Side Chains at the Interface of an RsfS Minibinder

Our target is RsfS from Helicobacter, a ribosomal silencing factor that keeps the two ribosomal subunits from joining. The site spans strands and loops rich in acidic residues, beside a helical stretch bearing aromatic side chains.

Target sequence: MNQALAKRTQAIAAALDEKKAQDIEIFDVEESEYITDSVVIATALAGKHSYALLDHLKTACKDEKFYHTDEESEDWIIADLGEIMVHIFTDNTRKRFNLEEFLRDHFVRG

Starting minibinder, 87 residues: GVEELLNYFREARKILTVRDAILAFRRFRAFVEKHRPSAKEMEKLANELLPLLNEVKEENKKKFGKAGVNFVDAIIEEVREQLEAAQ

The two are predicted to dock like this:
Amino acid sequence: MNQALAKRTQAIAAALDEKKAQDIEIFDVEESEYITDSVVIATALAGKHSYALLDHLKTACKDEKFYHTDEESEDWIIADLGEIMVHIFTDNTRKRFNLEEFLRDHFVRG
Amino acid sequence: GVEELLNYFREARKILTVRDAILAFRRFRAFVEKHRPSAKEMEKLANELLPLLNEVKEENKKKFGKAGVNFVDAIIEEVREQLEAAQ
């Protein structure tokens, strides 16, 4: 992960942490054919909190372009920032799909 | 509607990435939650989505081994559960 992308990714994680997201993890996936260059995964305490996290992210990270947000289901929100993809899960949904296990086994945490 | 989502699945199948599988699955979940499709509509959706997911699973298995299969299998399981629940 290049230095500029790392700074952006850390600012996103800090914004989520500021609004009390849990278990925030960052994955450097730049050298994969997978999707993007960086992935941030965070846990919301409840579905209402997941929407609050997304809203805060949009407000706190005004310089980021949000190409797409998938917020129909509160238990799994996706924000596509292009080079960075953000996943906000409730705890049960995060455990069921365990996306981080897949990313951890094939990519290095940044 | 249903036809719009079916067309999305058909287009996603042309470019088989884990990202496309995640996005297709998320759209499926959102559609089911919002529109509560009939059993017949669910069969149409699952019949397009499951082959896409199985193809992604096989590609992931070749590249990443078992861990790539486990994640996609969890997605496939939920699609099958939703299909069964619609019966």

The complexes are computer models, and every binding outcome is predicted rather than measured. Each mutant is made by editing the binder that stands as the running best.

We begin with p.Lys34Arg in the binder's second helix, where the lysine only grazes target Glu72. Can you tell me whether binding gets worse or better?

Result: Most likely neither, so we keep the starting design. Arginine forms a salt bridge with Glu72, but competition from water may leave that pairing little net value.

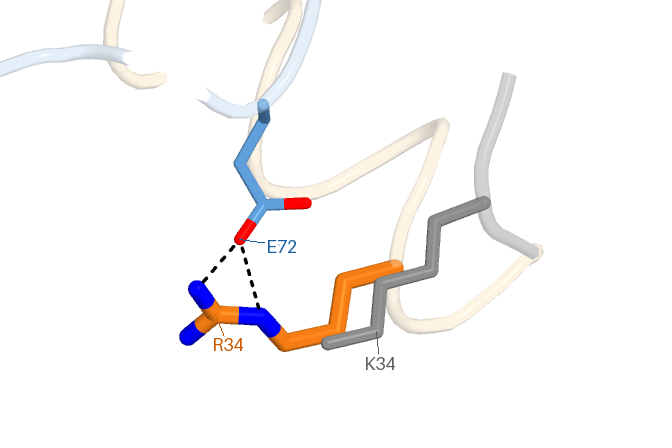
The edit p.Lys34Arg beside target Glu72, with the old side chain gray, the new one orange and target residues blue. Only one of the repeated predictions is pictured each time, with dashes for its possible hydrogen bonds; only those that persist from model to model count as bonds in the text.

Binder Ala67, in the fourth helix, rests against target Asp105. After p.Ala67Gln, how well does this binder bind?

Result: Probably about as well as before, and alanine stays. Glutamine only brushes Asp105, so its extra length apparently finds no useful partner.

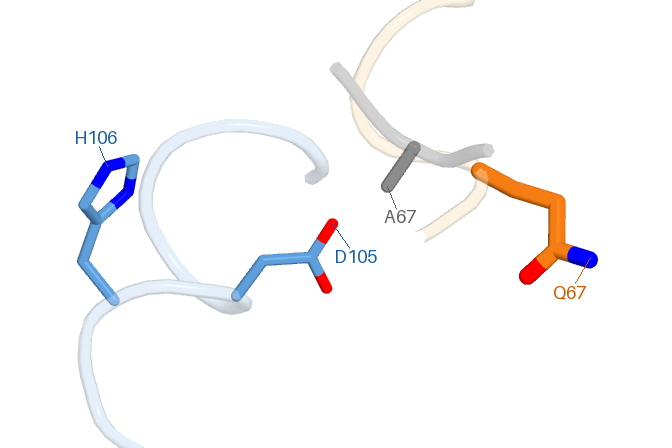
The edit p.Ala67Gln with target Asp105 and His106.

Next door, binder Gly68 has only faint contact with target Phe102 and His106. Would p.Gly68Phe hurt how the binder sticks?

Result: No, it is predicted to help greatly, and this becomes the running best. The new ring lies against target Phe102, which also gains contact with binder Ala67 while losing binder Val18. Glycine has no side chain, so phenylalanine plausibly covers hydrophobic surface previously left bare.

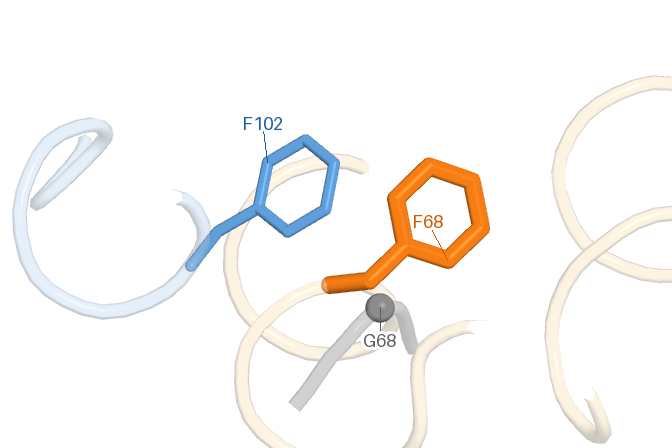
The edit p.Gly68Phe with target Phe102.

In the third helix, binder Phe64 nestles among target Phe102, His106 and Phe107, its backbone hydrogen-bonded to His106. Does the p.Phe64Tyr mutant gain or lose affinity?

Result: Neither; predicted affinity is about unchanged, and we keep phenylalanine. Tyrosine preserves those contacts and adds a hydrogen bond to target Ser32, which may merely repay the cost of taking its hydroxyl out of water.

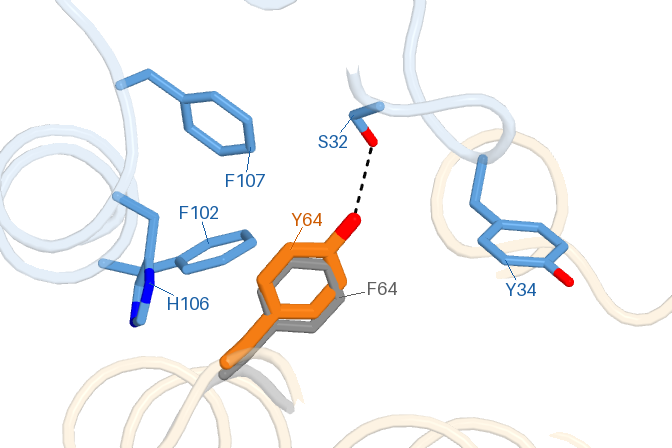
The edit p.Phe64Tyr among target Ser32, Tyr34, Phe102, His106 and Phe107.

Binder Phe71, in the fourth helix, presses against target Trp76, Phe97 and Leu99. Does binding get worse or better with p.Phe71Gly?

Result: Far worse, by prediction, so Phe71 stays. The model finds no reliable placement for the binder. Removing the ring probably leaves a hydrophobic gap, and glycine may also loosen the helix.

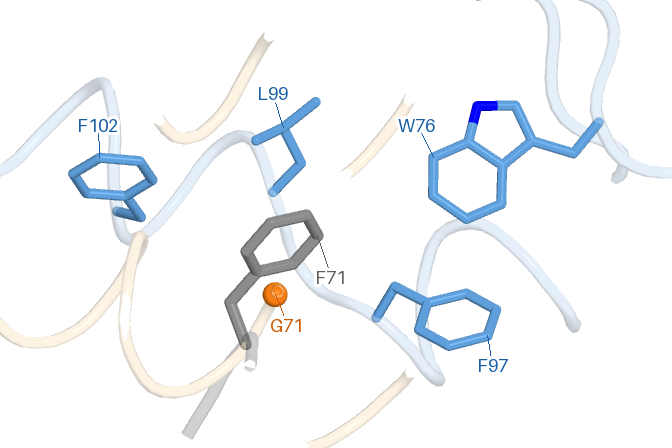
The edit p.Phe71Gly, laid onto the earlier pose, with target Trp76, Phe97, Leu99 and Phe102.

Back in the second helix, binder Glu33 hydrogen-bonds to target Ser73. How well does the binder hold after p.Glu33His?

Result: Probably about as well as before, so the edit is set aside. Histidine leans on target Glu72 instead, and several other contacts rearrange. The exchange appears roughly even.

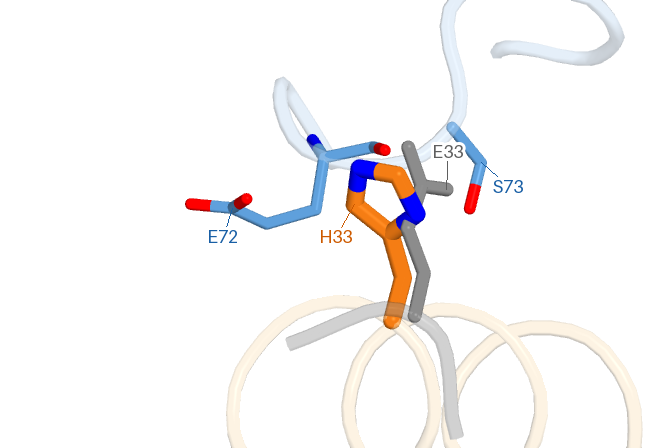
The edit p.Glu33His with target Glu72 and Ser73.

Now take p.Phe64Leu together with p.Ala74Tyr. Binder Phe64 meets target Phe102, His106 and Phe107, while binder Ala74, in the fourth helix, touches target Phe97. Would the pair hurt binding?

Result: Yes, it is predicted to hurt badly, and neither edit is kept. No dependable arrangement of the complex emerges. Leucine may be a poor substitute for a flat ring, or tyrosine may crowd alanine's space; this mutant cannot separate the two.

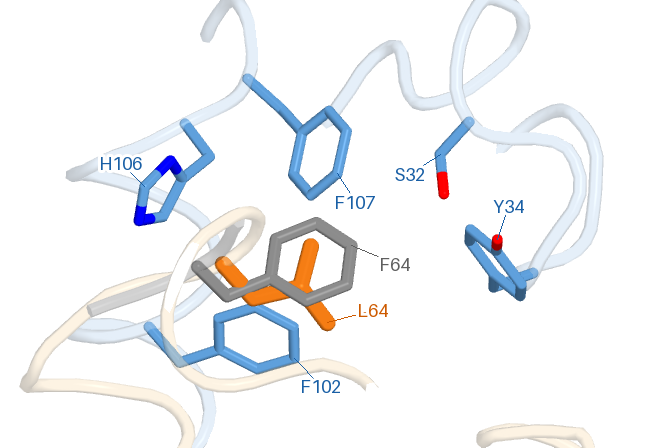
The edit p.Phe64Leu, laid onto the earlier pose, with target Ser32, Tyr34, Phe102, His106 and Phe107.

Binder Leu23, in the second helix, contacts target Met85, and binder Phe68 contacts target Phe102. Is affinity gained or lost with p.Leu23Ser plus p.Phe68Tyr?

Result: Predicted affinity falls, and we drop both. Tyr68 still meets Phe102, but Ser23 has no lasting partner, and binder Arg19 also loses Met85. Uncovering that methionine is a plausible cause, though the tyrosine hydroxyl could contribute.

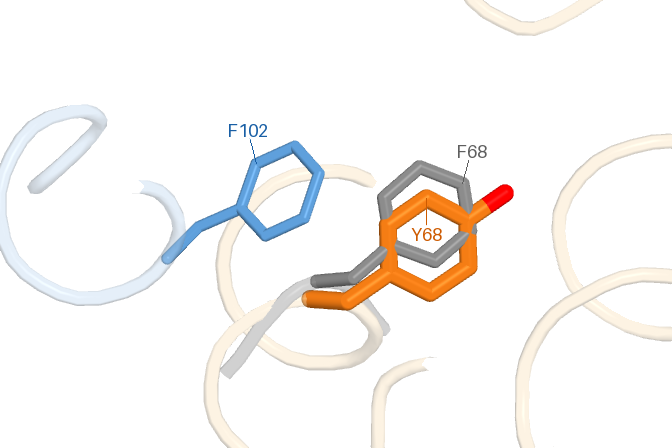
The edit p.Phe68Tyr with target Phe102.

Binder Asn60, in the third helix, scarcely reaches target Tyr34. Can you tell me whether p.Asn60Val makes binding worse or better?

Result: Far worse, most likely, and asparagine stays. The binder can no longer be placed with confidence. So faint an original contact does not explain so large a loss.

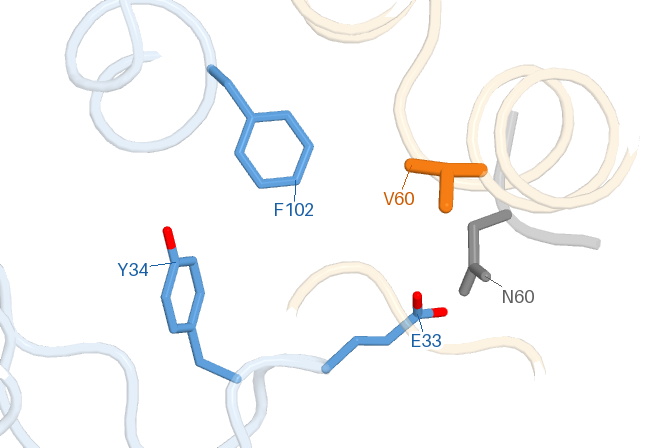
The edit p.Asn60Val with target Glu33, Tyr34 and Phe102.

Binder Arg26, in the second helix, lies across target Asp70, Trp76 and Ile78 and hydrogen-bonds to the Trp76 backbone. After p.Arg26Gly, how well does this binder bind?

Result: Probably far better than before, giving a new running best. Glycine only skims Asp70 and Ile78, but binder Arg27 now contacts target His68 and makes a backbone hydrogen bond to Asp70. Binder Arg19 trades target Met85 for Thr36, and binder Glu33 loses its bond to target Ser73. Despite its contacts, the bulky arginine may have kept the helix from settling against the target.

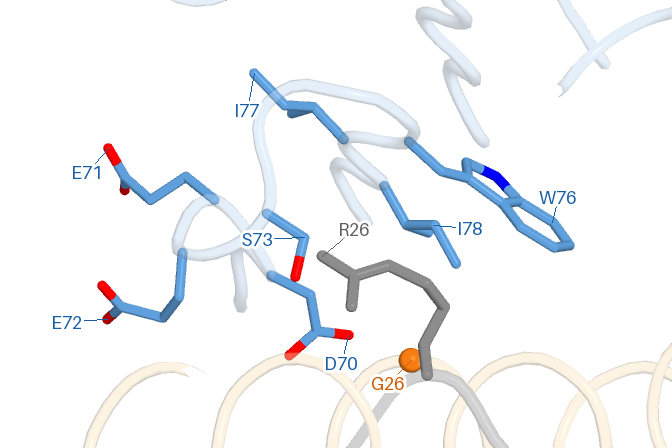
The edit p.Arg26Gly with target residues including Asp70, Trp76 and Ile78.

Consider p.Ile22Val with p.Arg27Glu, both in the second helix. Binder Ile22 lightly touches target Ile78, Met85 and His87, while binder Arg27 engages target His68 and Asp70. Would these edits hurt how it sticks?

Result: Yes, severely, according to the prediction, and both are discarded. The binder sits differently, with Val22 against target Trp76 and Glu27 forming a salt bridge to target Arg96. Repulsion between glutamate and Asp70 could disfavor the earlier placement, but the smaller valine may share the blame.

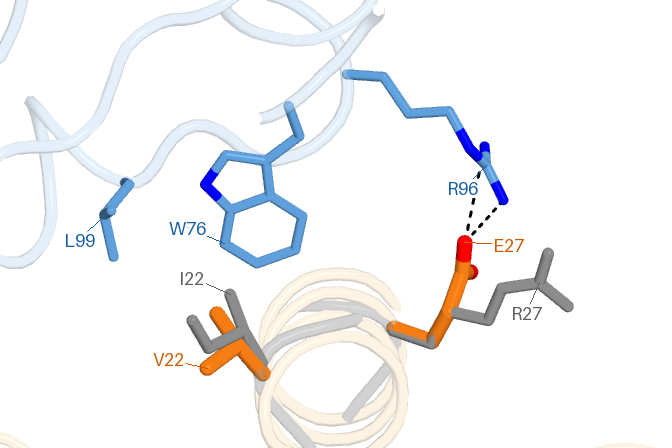
The edits p.Arg27Glu and p.Ile22Val, with the old binder laid onto the mutant's pose, near target Trp76, Arg96 and Leu99.

Binder Leu23 now touches target Asp80 and Met85, and binder Phe68 remains against target Phe102. Does a mutant carrying p.Leu23Phe and p.Phe68Arg gain or lose affinity?

Result: It loses a great deal of predicted affinity, and the running best stands. The modeled placement is uncertain. Arginine puts a charge where a hydrophobic ring helped, and Phe23 may be too bulky; either could be responsible.

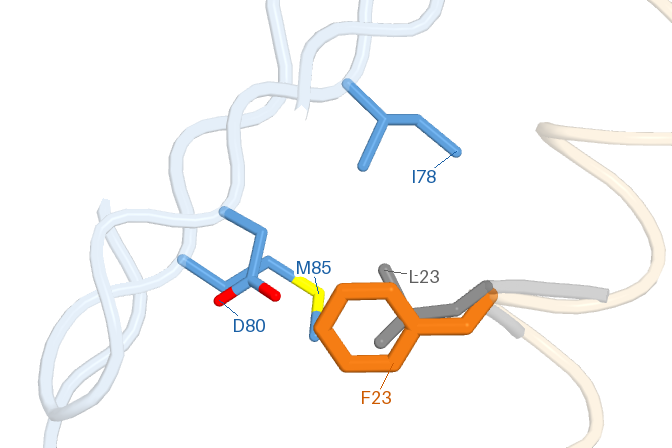
The edit p.Leu23Phe, laid onto the earlier pose, with target Ile78, Asp80 and Met85.

Return to binder Phe64, now surrounded by target Tyr34, Phe102, His106 and Phe107. Is binding worse or better with p.Phe64Val?

Result: Much worse, most likely, so Phe64 remains. The binder shifts, leaving Val64 in glancing contact with target Asp80 and breaking backbone hydrogen bonds to target Tyr34 and Asp70. Since tyrosine is tolerated here, while valine and the leucine-containing pair fare badly, this cluster appears to favor an aromatic partner.

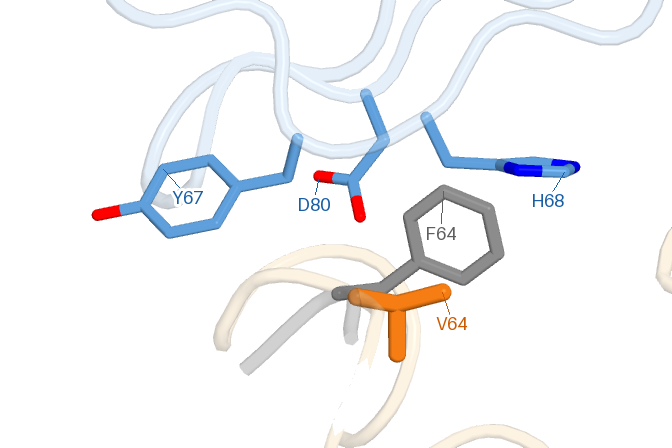
The edit p.Phe64Val, with the old binder laid onto the mutant's pose, near target Tyr67, His68 and Asp80.

Binder Ala30, in the second helix, sits against target Asp70 and Glu72; binder Ile75, in the fourth, meets target Phe97. How well does it bind after p.Ala30Ser and p.Ile75Met?

Result: Probably better than before, and both join the running best. Serine keeps alanine's contacts and adds a hydrogen bond to Asp70, while methionine stays on Phe97. Backbone bonds to target Tyr34 are lost. The gain could come from the new hydroxyl, from methionine's flexible fit, or from both.

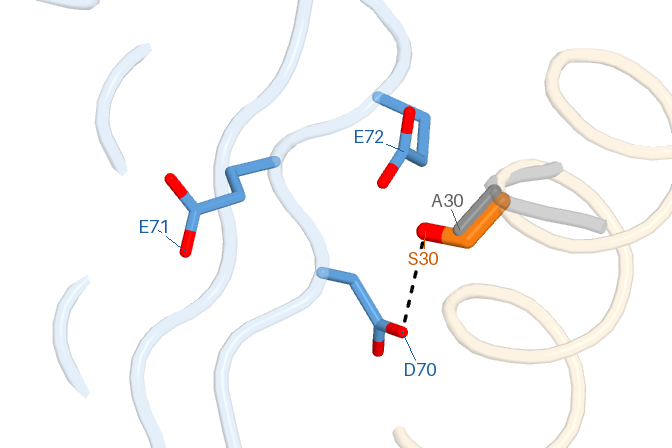
The edit p.Ala30Ser with target Asp70, Glu71 and Glu72.

Binder Phe71 still spans target Trp76, Phe97 and Leu99. Would p.Phe71Tyr hurt its grip?

Result: Yes, it is predicted to hurt, and we retain phenylalanine. Tyrosine keeps Phe97 and Leu99 but exchanges Trp76 for target Phe102, while the backbone bonds to target Tyr34 return. Taken with the glycine mutant, this suggests that the patch prefers a large, fully nonpolar side chain.

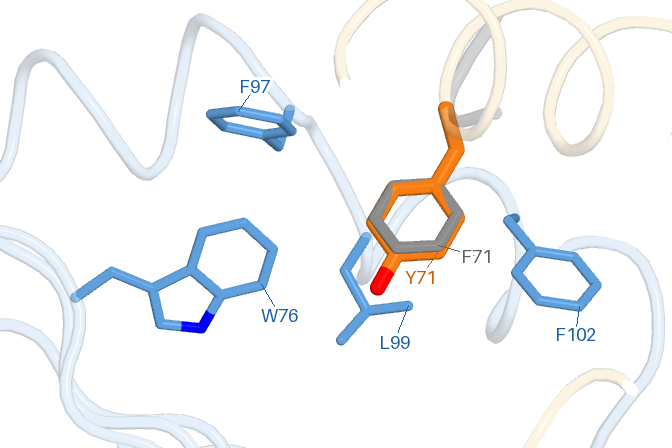
The edit p.Phe71Tyr with target Trp76, Phe97, Leu99 and Phe102.

Farther along the fourth helix, binder Glu81 forms a salt bridge with target Arg96. Does p.Glu81Asp gain or lose affinity?

Result: Neither, by prediction, and glutamate stays. The shorter aspartate hardly reaches Arg96, so this bridge seems dispensable, perhaps because binder Glu78 also pairs with that arginine.

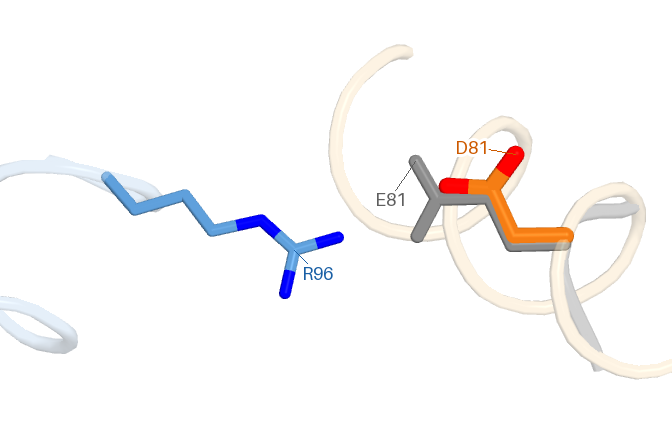
The edit p.Glu81Asp with target Arg96.

Binder Arg27 leans on target His68 and bonds through its backbone to target Asp70; binder Asn54, in the third helix, has no consistent target contact. Does binding get worse or better with p.Arg27Gln and p.Asn54Arg?

Result: Most likely neither, and the running best is unchanged. Gln27 preserves both interactions, and Arg54 likewise finds no stable partner. Position 27 apparently can do without a positive charge.

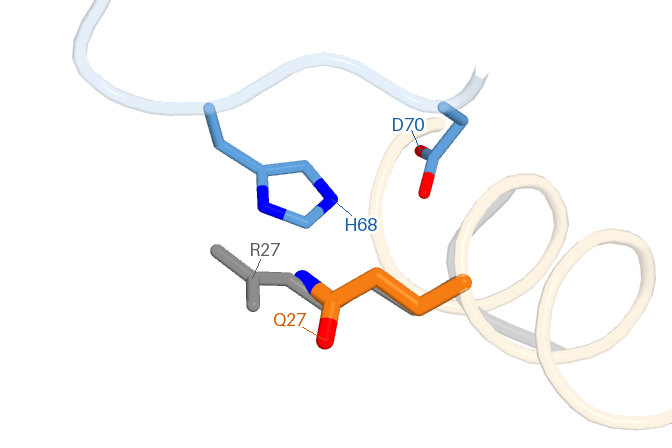
The edit p.Arg27Gln with target His68 and Asp70.

Stay with binder Arg27, beside target His68 and Asp70. After p.Arg27Thr, how well does this binder bind?

Result: Probably about as well as before, so arginine stays. Threonine gives up His68 but keeps the backbone hydrogen bond to Asp70, and backbone bonds to target Tyr34 reappear elsewhere. The backbone at position 27 may matter more than the side chain's reach.

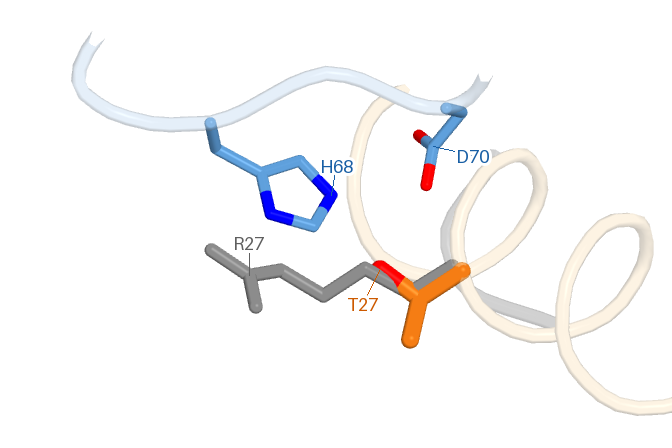
The edit p.Arg27Thr with target His68 and Asp70.

The best design overall carries p.Arg26Gly, p.Ala30Ser, p.Gly68Phe and p.Ile75Met. It is predicted to bind far better than the start, with a confidently modeled interface.

Final sequence: GVEELLNYFREARKILTVRDAILAFGRFRSFVEKHRPSAKEMEKLANELLPLLNEVKEENKKKFGKAFVNFVDAMIEEVREQLEAAQ

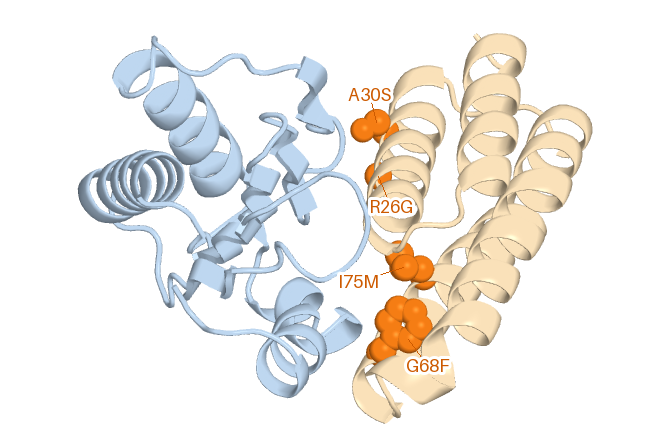
The whole final complex, with the target pale blue, the binder pale orange and side chains that differ from the start as orange spheres.

So what does this target want from a binder? The predictions favor aromatic rings against its hydrophobic surface: binder Phe64, or tyrosine, beside target Phe102, His106 and Phe107; binder Phe68 on target Phe102; and binder Phe71 across target Trp76, Phe97 and Leu99. Near target Asp70, they favor glycine over arginine at binder position 26, with a backbone hydrogen bond from position 27. Binder Ser30 and Met75 are favored as a pair. Making or losing a salt bridge at binder position 34 or 81 changes little.

The predictions argue against valine at binder positions 60 and 64, and against glycine or tyrosine at 71. Paired edits suggest, less certainly, keeping binder Ile22, Leu23 and the small Ala74, and avoiding an acid at 27, leucine at 64, and polar or charged groups at 68.